A nanobody against a SnoaL-like domain-containing protein

Target, a bacterial SnoaL-like domain-containing protein: MTKQEFKAMLDTLAADWEQKKYDHAASFFAVDVKYGDPIRYQFTSRPELLAFFRNDEGYDQRTVWHTVLFDQELQIGVVEYTYEGTHRYHGMVLIRISGKEITHWREYQHISPLAWEEFVGVTKF

Starting nanobody: QVQLQESGGGLVQAGGSLRLSCAASGSTSSIQAMDWDRQAPGKQRELVATILDDGTTFYADSVKGRFTISRDNAKNTVYLQMNSLKPEDTAVYYCNAEVFPTALGGINYWGQGTQVTVSS

Modelled complex:
Amino acid sequence: MTKQEFKAMLDTLAADWEQKKYDHAASFFAVDVKYGDPIRYQFTSRPELLAFFRNDEGYDQRTVWHTVLFDQELQIGVVEYTYEGTHRYHGMVLIRISGKEITHWREYQHISPLAWEEFVGVTKF
Amino acid sequence: QVQLQESGGGLVQAGGSLRLSCAASGSTSSIQAMDWDRQAPGKQRELVATILDDGTTFYADSVKGRFTISRDNAKNTVYLQMNSLKPEDTAVYYCNAEVFPTALGGINYWGQGTQVTVSS
Repeated sequence: MTKQEFKAMLDTLAADWEQKKYDHAASFFAVDVKYGDPIRYQFTSRPELLAFFRNDEGYDQRTVWHTVLFDQELQIGVVEYTYEGTHRYHGMVLIRISGKEITHWREYQHISPLAWEEFVGVTKF
Repeated sequence: QVQLQESGGGLVQAGGSLRLSCAASGSTSSIQAMDWDRQAPGKQRELVATILDDGTTFYADSVKGRFTISRDNAKNTVYLQMNSLKPEDTAVYYCNAEVFPTALGGINYWGQGTQVTVSS
């Protein structure tokens, strides 16, 4: 996957969530994907991840990507984000690609009412 | 799965107090935030108060200084102490638990609601 393809995939994923196109979003993930947060939750297959996506009660949600880094040789991405649903979360996700599919998705996040710019503060770049 | 049960609603005179309770059961270790929301007739549901895992709290401006959210972790129960009640506080009050939001989505569980009516 190229850097441009990686960015386009991320933009499609964010649009899919906002439009509730969960089957299409899940299709970017490997069947045996490892998706989670180190201490909070883990999903170990595309079917499990899709079931999680579909557990939507119809409320508005949106994800914005901020920093997008992708190493084409290693096929590893690092992405900063804001998720907005019932609450606002700011975080970072480490992504591994194989072929055209996401095989690993590991995120770290912090709940905060601050806008992204205030949250990152003097470390903004 | 998380189940939420609210209690403590009722009829009270303006200036009075009520204490709402929300008992959580099931997979409660996965809860990151618990909220009280309210919905008055013909209005959109609004966030009233939030308590996080670490005890941090947030309040809507309309209730700040009058309402207090608290948590008893041993009982998996969240409380809303409502003081100096006003007729505009009349609403159905809902408990919410947010579980495992990801960059790409979150799960919310809601109670059935408890009616609070404040007479003038």

Every structure and every outcome below is a computational prediction; nothing was measured in a laboratory. Residues are numbered sequentially along each chain.

1. The first step combines three substitutions in the binder: Phe58→Val in CDR2, with Ala103→Leu and Leu104→Phe in CDR3. Predicted affinity falls, so the starting design remains the baseline. In that baseline, Phe58 rests against the target's Pro113, at the edge of the contact. Ala103 sits deeper: its backbone hydrogen-bonds to the target's Thr63 and Glu107, while its small side chain lies on Tyr81. Leu104 is surrounded by the target's Trp17, Phe53, Trp65 and Trp105. The variant has no reliably modelled pose, so its new contacts cannot be read. One plausible reason for the loss is size, since Leu103 and Phe104 are both bulkier than the residues they replace in a closely packed region. The three changes came together, however, and none can be blamed alone.

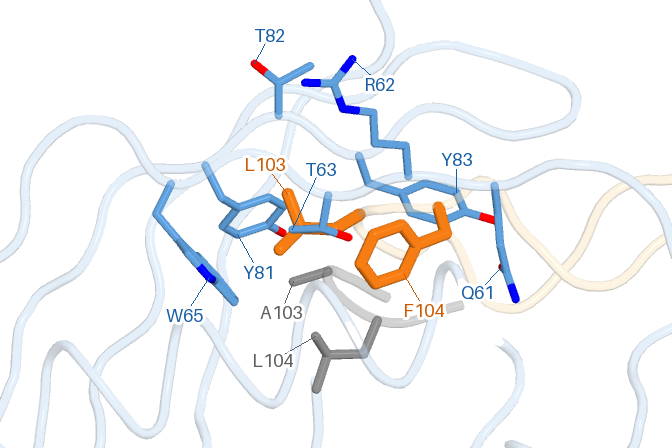
Close-up of Leu104→Phe and Ala103→Leu laid onto the earlier design's pose, with the old side chains in gray, the new ones in orange and target residues including Thr63, Trp65 and Tyr81 in blue. Throughout, dashed lines are the polar contacts of just the one model drawn; a bond that most other predictions lack is treated as absent in the text.

2. Next come Gln32→Phe in CDR1 plus Gly105→His in CDR3. This pair also lowers predicted affinity, and the baseline is unchanged. Gln32 hydrogen-bonds to the target's Arg40 and lies against it. Gly105 has only light contact with the target's Trp17, Phe52, Gln61 and Tyr83. Phenylalanine cannot replace the hydrogen bond of glutamine's amide, which may account for part of the loss. Histidine also puts a sizeable ring where there was no side chain at all. With the variant's placement uncertain, the two effects cannot be separated.

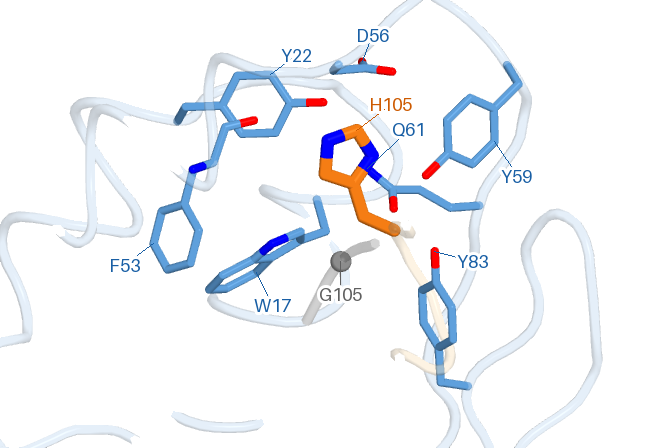
Close-up of Gly105→His laid onto the earlier design's pose, near the target's Trp17, Phe53, Gln61 and Tyr83.

3. Position 105 changes again in this step, which joins Ala33→Tyr in CDR1 to Gly105→Met in CDR3. Predicted affinity drops once more, and the baseline stays as it was. Ala33 is a small residue lightly touching the target's His87 and Ile111, and Gly105 is the same lightly placed glycine as before. Both replacements are much larger, so crowding is a reasonable inference. The model does not settle on a dependable pose that could confirm it, or show which residue matters more.

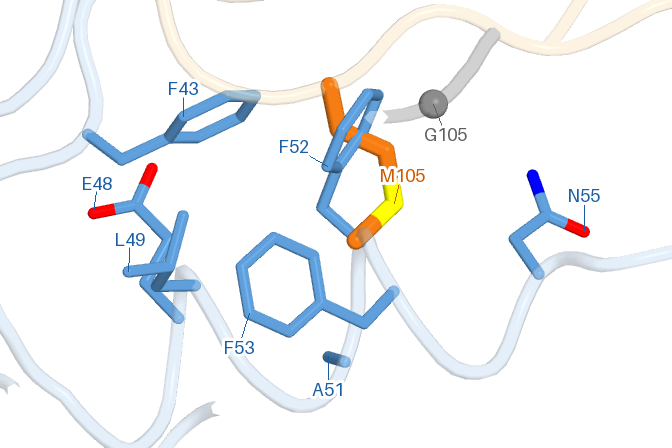
Close-up of Gly105→Met laid onto the earlier design's pose, with the target's Phe52, Phe53 and Asn55 among the residues drawn.

4. A single substitution follows in CDR3: Thr102→Ser. Predicted affinity is essentially level, and the baseline is not replaced. Thr102 hydrogen-bonds to the target's Tyr35 and packs against Tyr35, Tyr41 and Phe52. Ser102 keeps the hydrogen bond to Tyr35 and adds one to the target's Glu107, but of the packing only the contact with Phe52 remains. Serine has the same hydroxyl as threonine without the methyl group, so a gain in polar contact may be offset by a loss in packing.

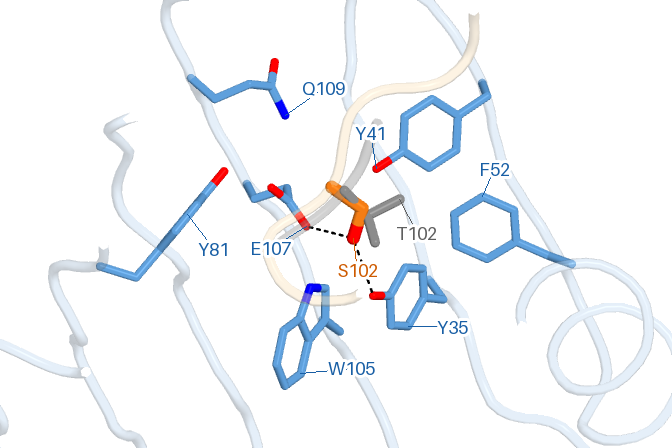
Close-up of Thr102→Ser, with the target's Tyr35, Tyr41, Phe52 and Glu107 among the residues drawn.

5. Three substitutions are made at once here: Leu52→Val in CDR2, and Phe100→Asp and Asn108→His in CDR3. Predicted affinity falls sharply; the baseline holds. Leu52 packs on the target's Ile111, Phe100 lies over the target's Arg40 and Tyr41, and Asn108 hydrogen-bonds to the target's Tyr59 and Thr86. Aspartate could in principle attract Arg40, but it gives up the broad nonpolar surface that phenylalanine offers Tyr41. That is a possible cause, not an established one, because the pose is unreliable and the other two changes may contribute.

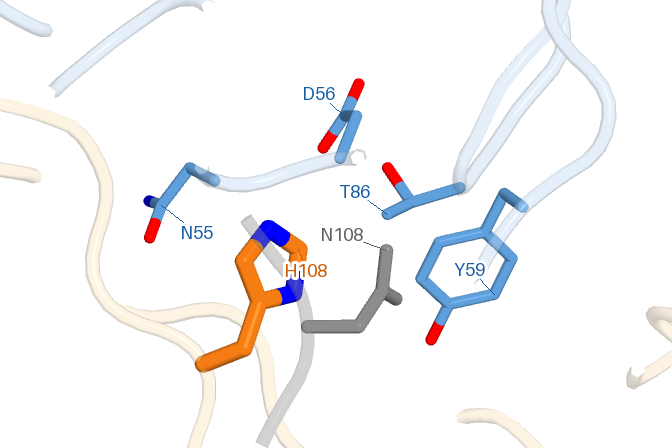
Close-up of Asn108→His, near the target's Asn55, Asp56, Tyr59 and Thr86.

6. This step places three substitutions in CDR3: Phe100→Val, Pro101→Arg and Gly106→Arg. Predicted affinity rises, and the triple variant becomes the new baseline. Val100 keeps packing on the target's Tyr41 and reaches Phe52, but no longer covers Arg40. Arg101 retains the backbone hydrogen bonds to the target's Tyr41 and Gln109, though its positive charge now lies close to that of the target's Arg40. Arg106 gives up glycine's backbone bonds to the target's Tyr59 and Tyr83, and in exchange packs on Tyr83 and His87 and hydrogen-bonds to His87. The long, polar side chain at 106 is a likely contributor, since glycine had none to offer, but the gain belongs to the set.

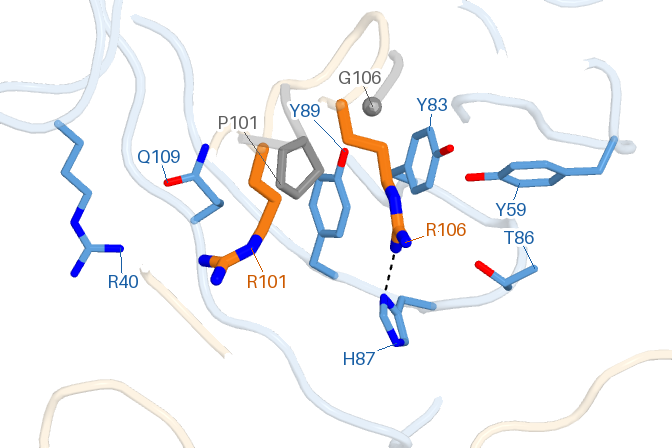
Close-up of Pro101→Arg and Gly106→Arg, with the target's Arg40, Tyr83, His87 and Tyr89 among the residues drawn.

7. On the new baseline, Asp35→Asn in CDR1 is combined with Arg101→Thr and Asn108→Gln in CDR3. The result is a large fall in predicted affinity, and the substitutions are not carried forward. Asp35 hydrogen-bonds to the target's His87 and packs on it. Arg101 lies along the target's Tyr89 and Gln109, while Asn108 now has only slight contact with the target's Glu57. Asparagine lacks aspartate's negative charge, which may weaken the pairing with His87. No dependable pose is available to test that idea, and the other two changes could matter as much.

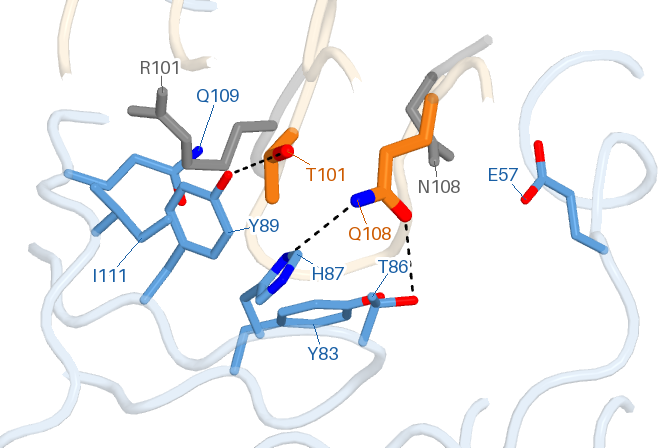
Close-up of Arg101→Thr and Asn108→Gln, with the target's Glu57, Thr86, Tyr89 and Gln109 among the residues drawn.

8. Thr102→Ser returns, this time on the baseline carrying Val100, Arg101 and Arg106. Predicted affinity rises, and Ser102 joins the baseline. The local exchange matches step 4: the hydrogen bond to the target's Tyr35 stays, one to Glu107 appears, and packing on Tyr35 and Tyr41 is lost. What differs is the surroundings. The binder's Arg106 now also packs on the target's Tyr89, and the binder's Trp110 packs on Glu57. The same substitution can therefore have a different predicted value once its neighbors change, perhaps because these added contacts tip the balance.

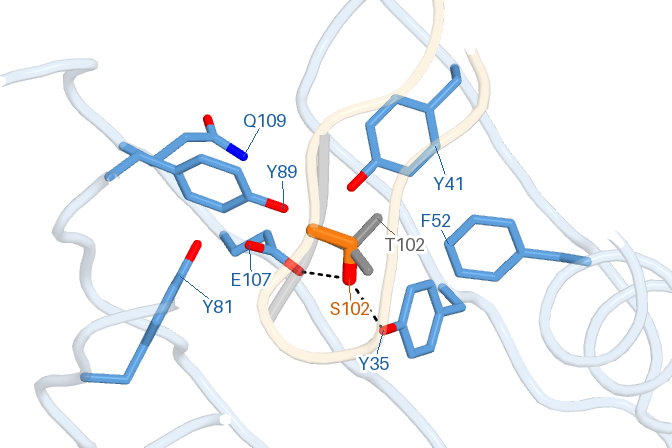
Close-up of Thr102→Ser on the updated baseline, with the target's Tyr35, Tyr41, Phe52 and Glu107 among the residues drawn.

9. Two CDR3 substitutions come next, Arg101→Pro plus Ile107→Asn. Predicted affinity rises sharply, and both enter the baseline. Pro101, the starting residue at this position, packs on the target's Tyr83 and Tyr89 and keeps a backbone hydrogen bond to Gln109, although the one to Tyr41 is lost. Asn107 still packs on the target's Phe52, as Ile107 did. Elsewhere, the binder's Asp37 hydrogen-bonds to the target's Tyr59, and the binder's Arg45 forms a salt bridge with the target's Glu57. Proline's compact nonpolar ring plausibly suits the two tyrosines better than a charged arginine, but the pair was not separated.

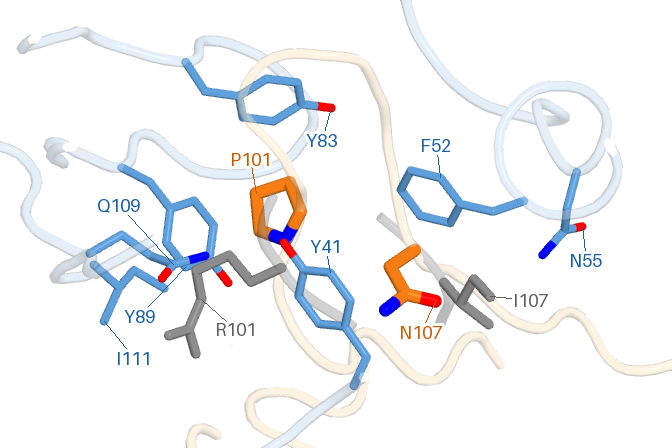
Close-up of Arg101→Pro and Ile107→Asn, with the target's Phe52, Asn55, Tyr83 and Tyr89 among the residues drawn.

10. Here position 102 is reversed by Ser102→Thr alone. Predicted affinity falls, so serine stays in the baseline. Threonine regains packing on the target's Tyr41 and keeps the hydrogen bond to Tyr35, but loses the one to Glu107. On this baseline, the extra polar contact appears to be worth more than the extra methyl packing, in line with step 8.

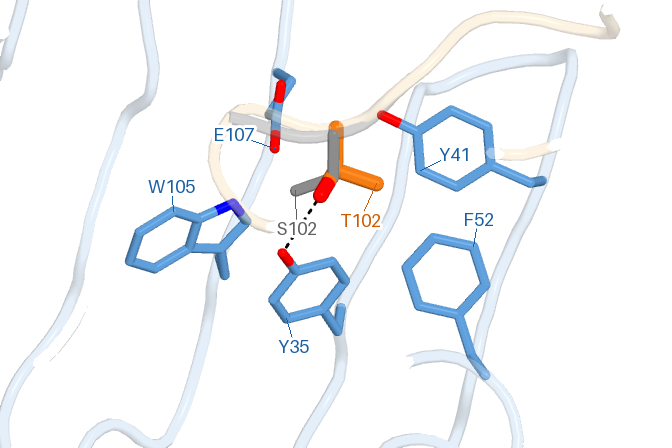
Close-up of Ser102→Thr, with the target's Tyr35, Tyr41, Phe52 and Glu107 among the residues drawn.

11. Ser102→Trp and Ala103→Met are introduced together in CDR3. Predicted affinity falls sharply, and the baseline is kept. Ser102 hydrogen-bonds to the target's Tyr35 and Glu107. Beside it, Ala103 packs on the target's Trp65 and Tyr81 while its backbone bonds to Thr63 and Glu107. Tryptophan lacks serine's hydroxyl and is far larger, and methionine also adds bulk, so poor fit is the natural inference. The variant has no trustworthy pose, and the share of each change is unknown.

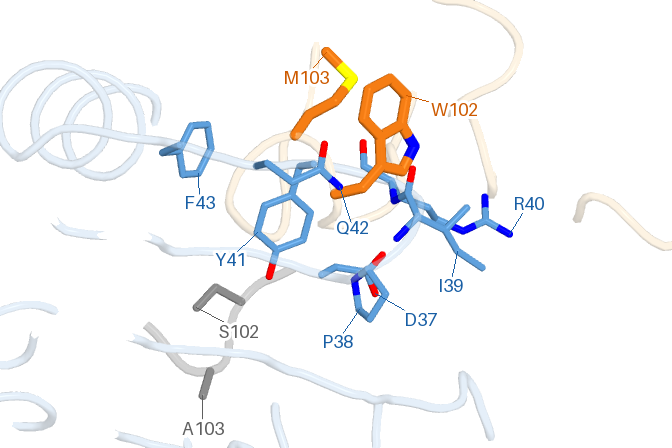
Close-up of Ala103→Met and Ser102→Trp laid onto the earlier design's pose, with target residues Asp37 to Phe43 drawn.

12. The single substitution Asn108→Thr, late in CDR3, leaves predicted affinity about where it was, and the baseline keeps asparagine. Asn108 meets the target through a backbone hydrogen bond to Asn55, and Thr108 makes the same bond. Since the listed contact does not involve the side chain, a modest change of side chain would be expected to matter little.

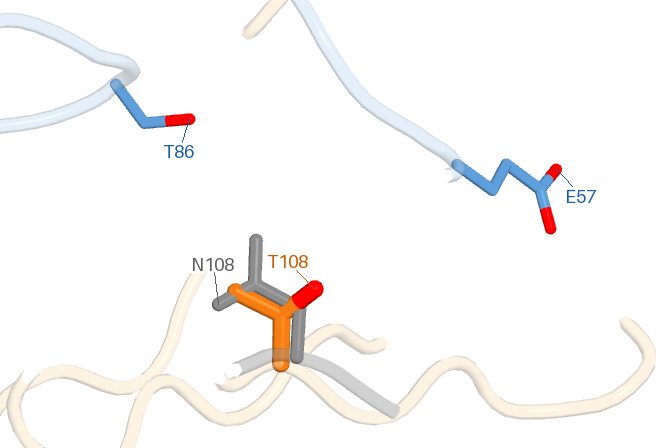
Close-up of Asn108→Thr, near the target's Glu57 and Thr86.

13. This step pairs Gln32→Leu in CDR1 with Arg106→Gly in CDR3. Predicted affinity drops sharply; neither change is kept. Leu32 still packs on the target's Arg40 but loses the hydrogen bond to it, along with packing on Tyr89 and Ile111. The loss at 106 is broader. Arg106 forms a salt bridge with the target's Asp56, hydrogen-bonds to the backbone of Asp56 and Tyr59, and packs along Asp56, Glu57, Gly58 and Gln61, whereas Gly106 only grazes Gln61 and Tyr83. Removing a positive charge beside acidic residues is a likely cause, though the change at 32 may add to it.

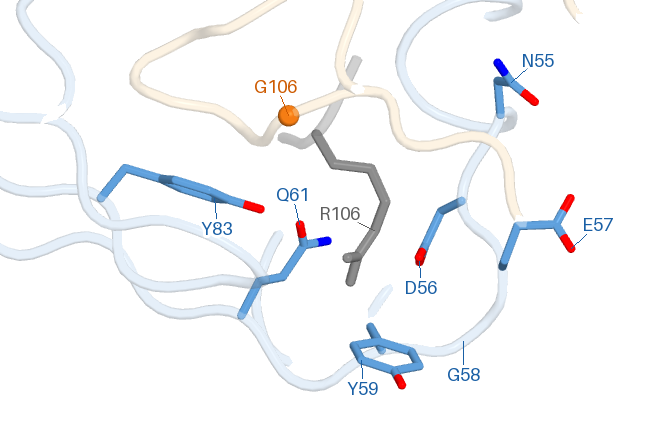
Close-up of Arg106→Gly, with the target's Asp56, Glu57, Tyr59 and Gln61 among the residues drawn.

14. In CDR2, Leu52→Tyr is tried alone. Predicted affinity falls, and leucine remains. Leu52 packs on the target's Ile111. Tyr52 keeps that contact and adds both packing and a hydrogen bond to the target's His87, so the local picture looks richer, not poorer. The only listed loss is the binder's Val100 packing on the target's Tyr89. These contacts do not clearly explain the fall, a reminder that more contacts need not mean stronger predicted binding.

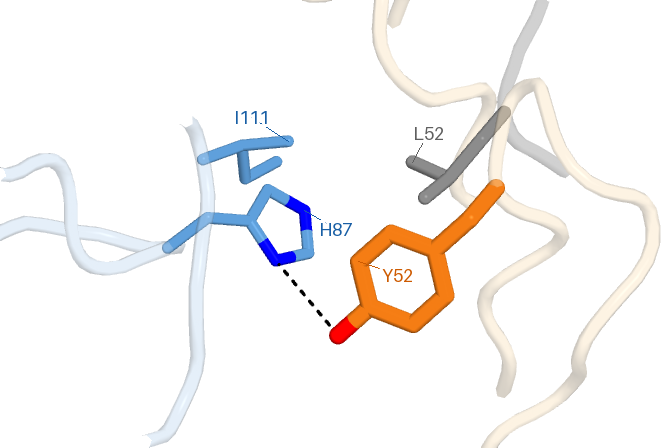
Close-up of Leu52→Tyr, near the target's His87 and Ile111.

15. The last step is Ala33→Gln in CDR1, again a single substitution. Predicted affinity falls sharply, and the baseline is unchanged. Ala33 makes only slight contact with the target's His87. Glutamine is longer and polar, so it may not fit the space available to alanine, but without a reliable pose this remains an inference.

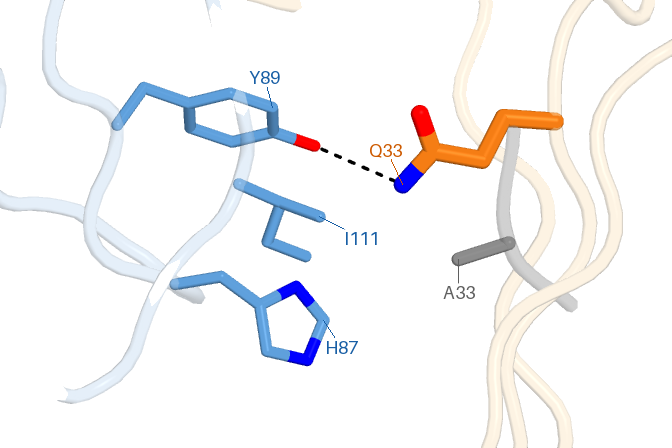
Close-up of Ala33→Gln, with the target's His87, Tyr89 and Ile111 drawn.

The best design overall is the baseline set in step 9. Relative to the start it carries Phe100→Val, Thr102→Ser, Gly106→Arg and Ile107→Asn, with Pro101 restored, and its predicted affinity is far higher.

Final nanobody: QVQLQESGGGLVQAGGSLRLSCAASGSTSSIQAMDWDRQAPGKQRELVATILDDGTTFYADSVKGRFTISRDNAKNTVYLQMNSLKPEDTAVYYCNAEVVPSALGRNNYWGQGTQVTVSS

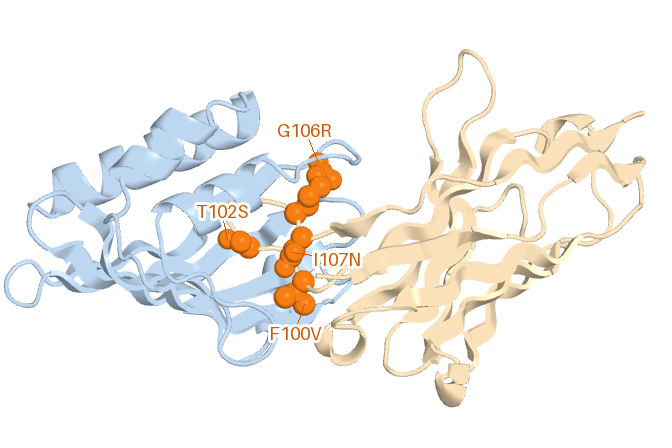
The whole final complex, with the target in pale blue, the binder in pale orange and the side chains that differ from the start as orange spheres.

What this target wants, according to the predictions, is a CDR3 that matches each part of the site with a different kind of side chain. Leu104 supplies a nonpolar side chain to a pocket lined by the target's Leu13, Trp17, Phe29, Phe53, Trp65 and Trp105. Ala103 and Gly105 beside it are best left small, since every larger replacement tried there lost, though always in combination. At 102, a small hydroxyl side chain is favored; serine beats threonine on the later baselines, where it reaches both Tyr35 and Glu107, but only matches it on the starting design. Pro101 suits the target's Tyr83 and Tyr89, and a compact nonpolar Val100 works nearby, though neither was tested alone.

Charge matters most at the acidic stretch around the target's Asp56 and Glu57. The predictions favor a long, positive Arg106 there, supported by the binder's Arg45. At the target's Arg40, the polar Gln32 and the acidic Asp53 are sensible partners, and both nonpolar replacements of Gln32 came in losing pairs. Asp35, facing His87, is also worth keeping, although its one replacement was tested alongside others.

The predictions advise against enlarging Ala33, where glutamine alone was costly, and against exchanging Leu52 for tyrosine even though it adds contacts. Position 108 is more forgiving: threonine is neutral there, while histidine and glutamine appeared only in losing combinations. The broader lesson is to retest a substitution when its surroundings change, as position 102 shows, and to judge a design by the whole interface, not by any single new contact.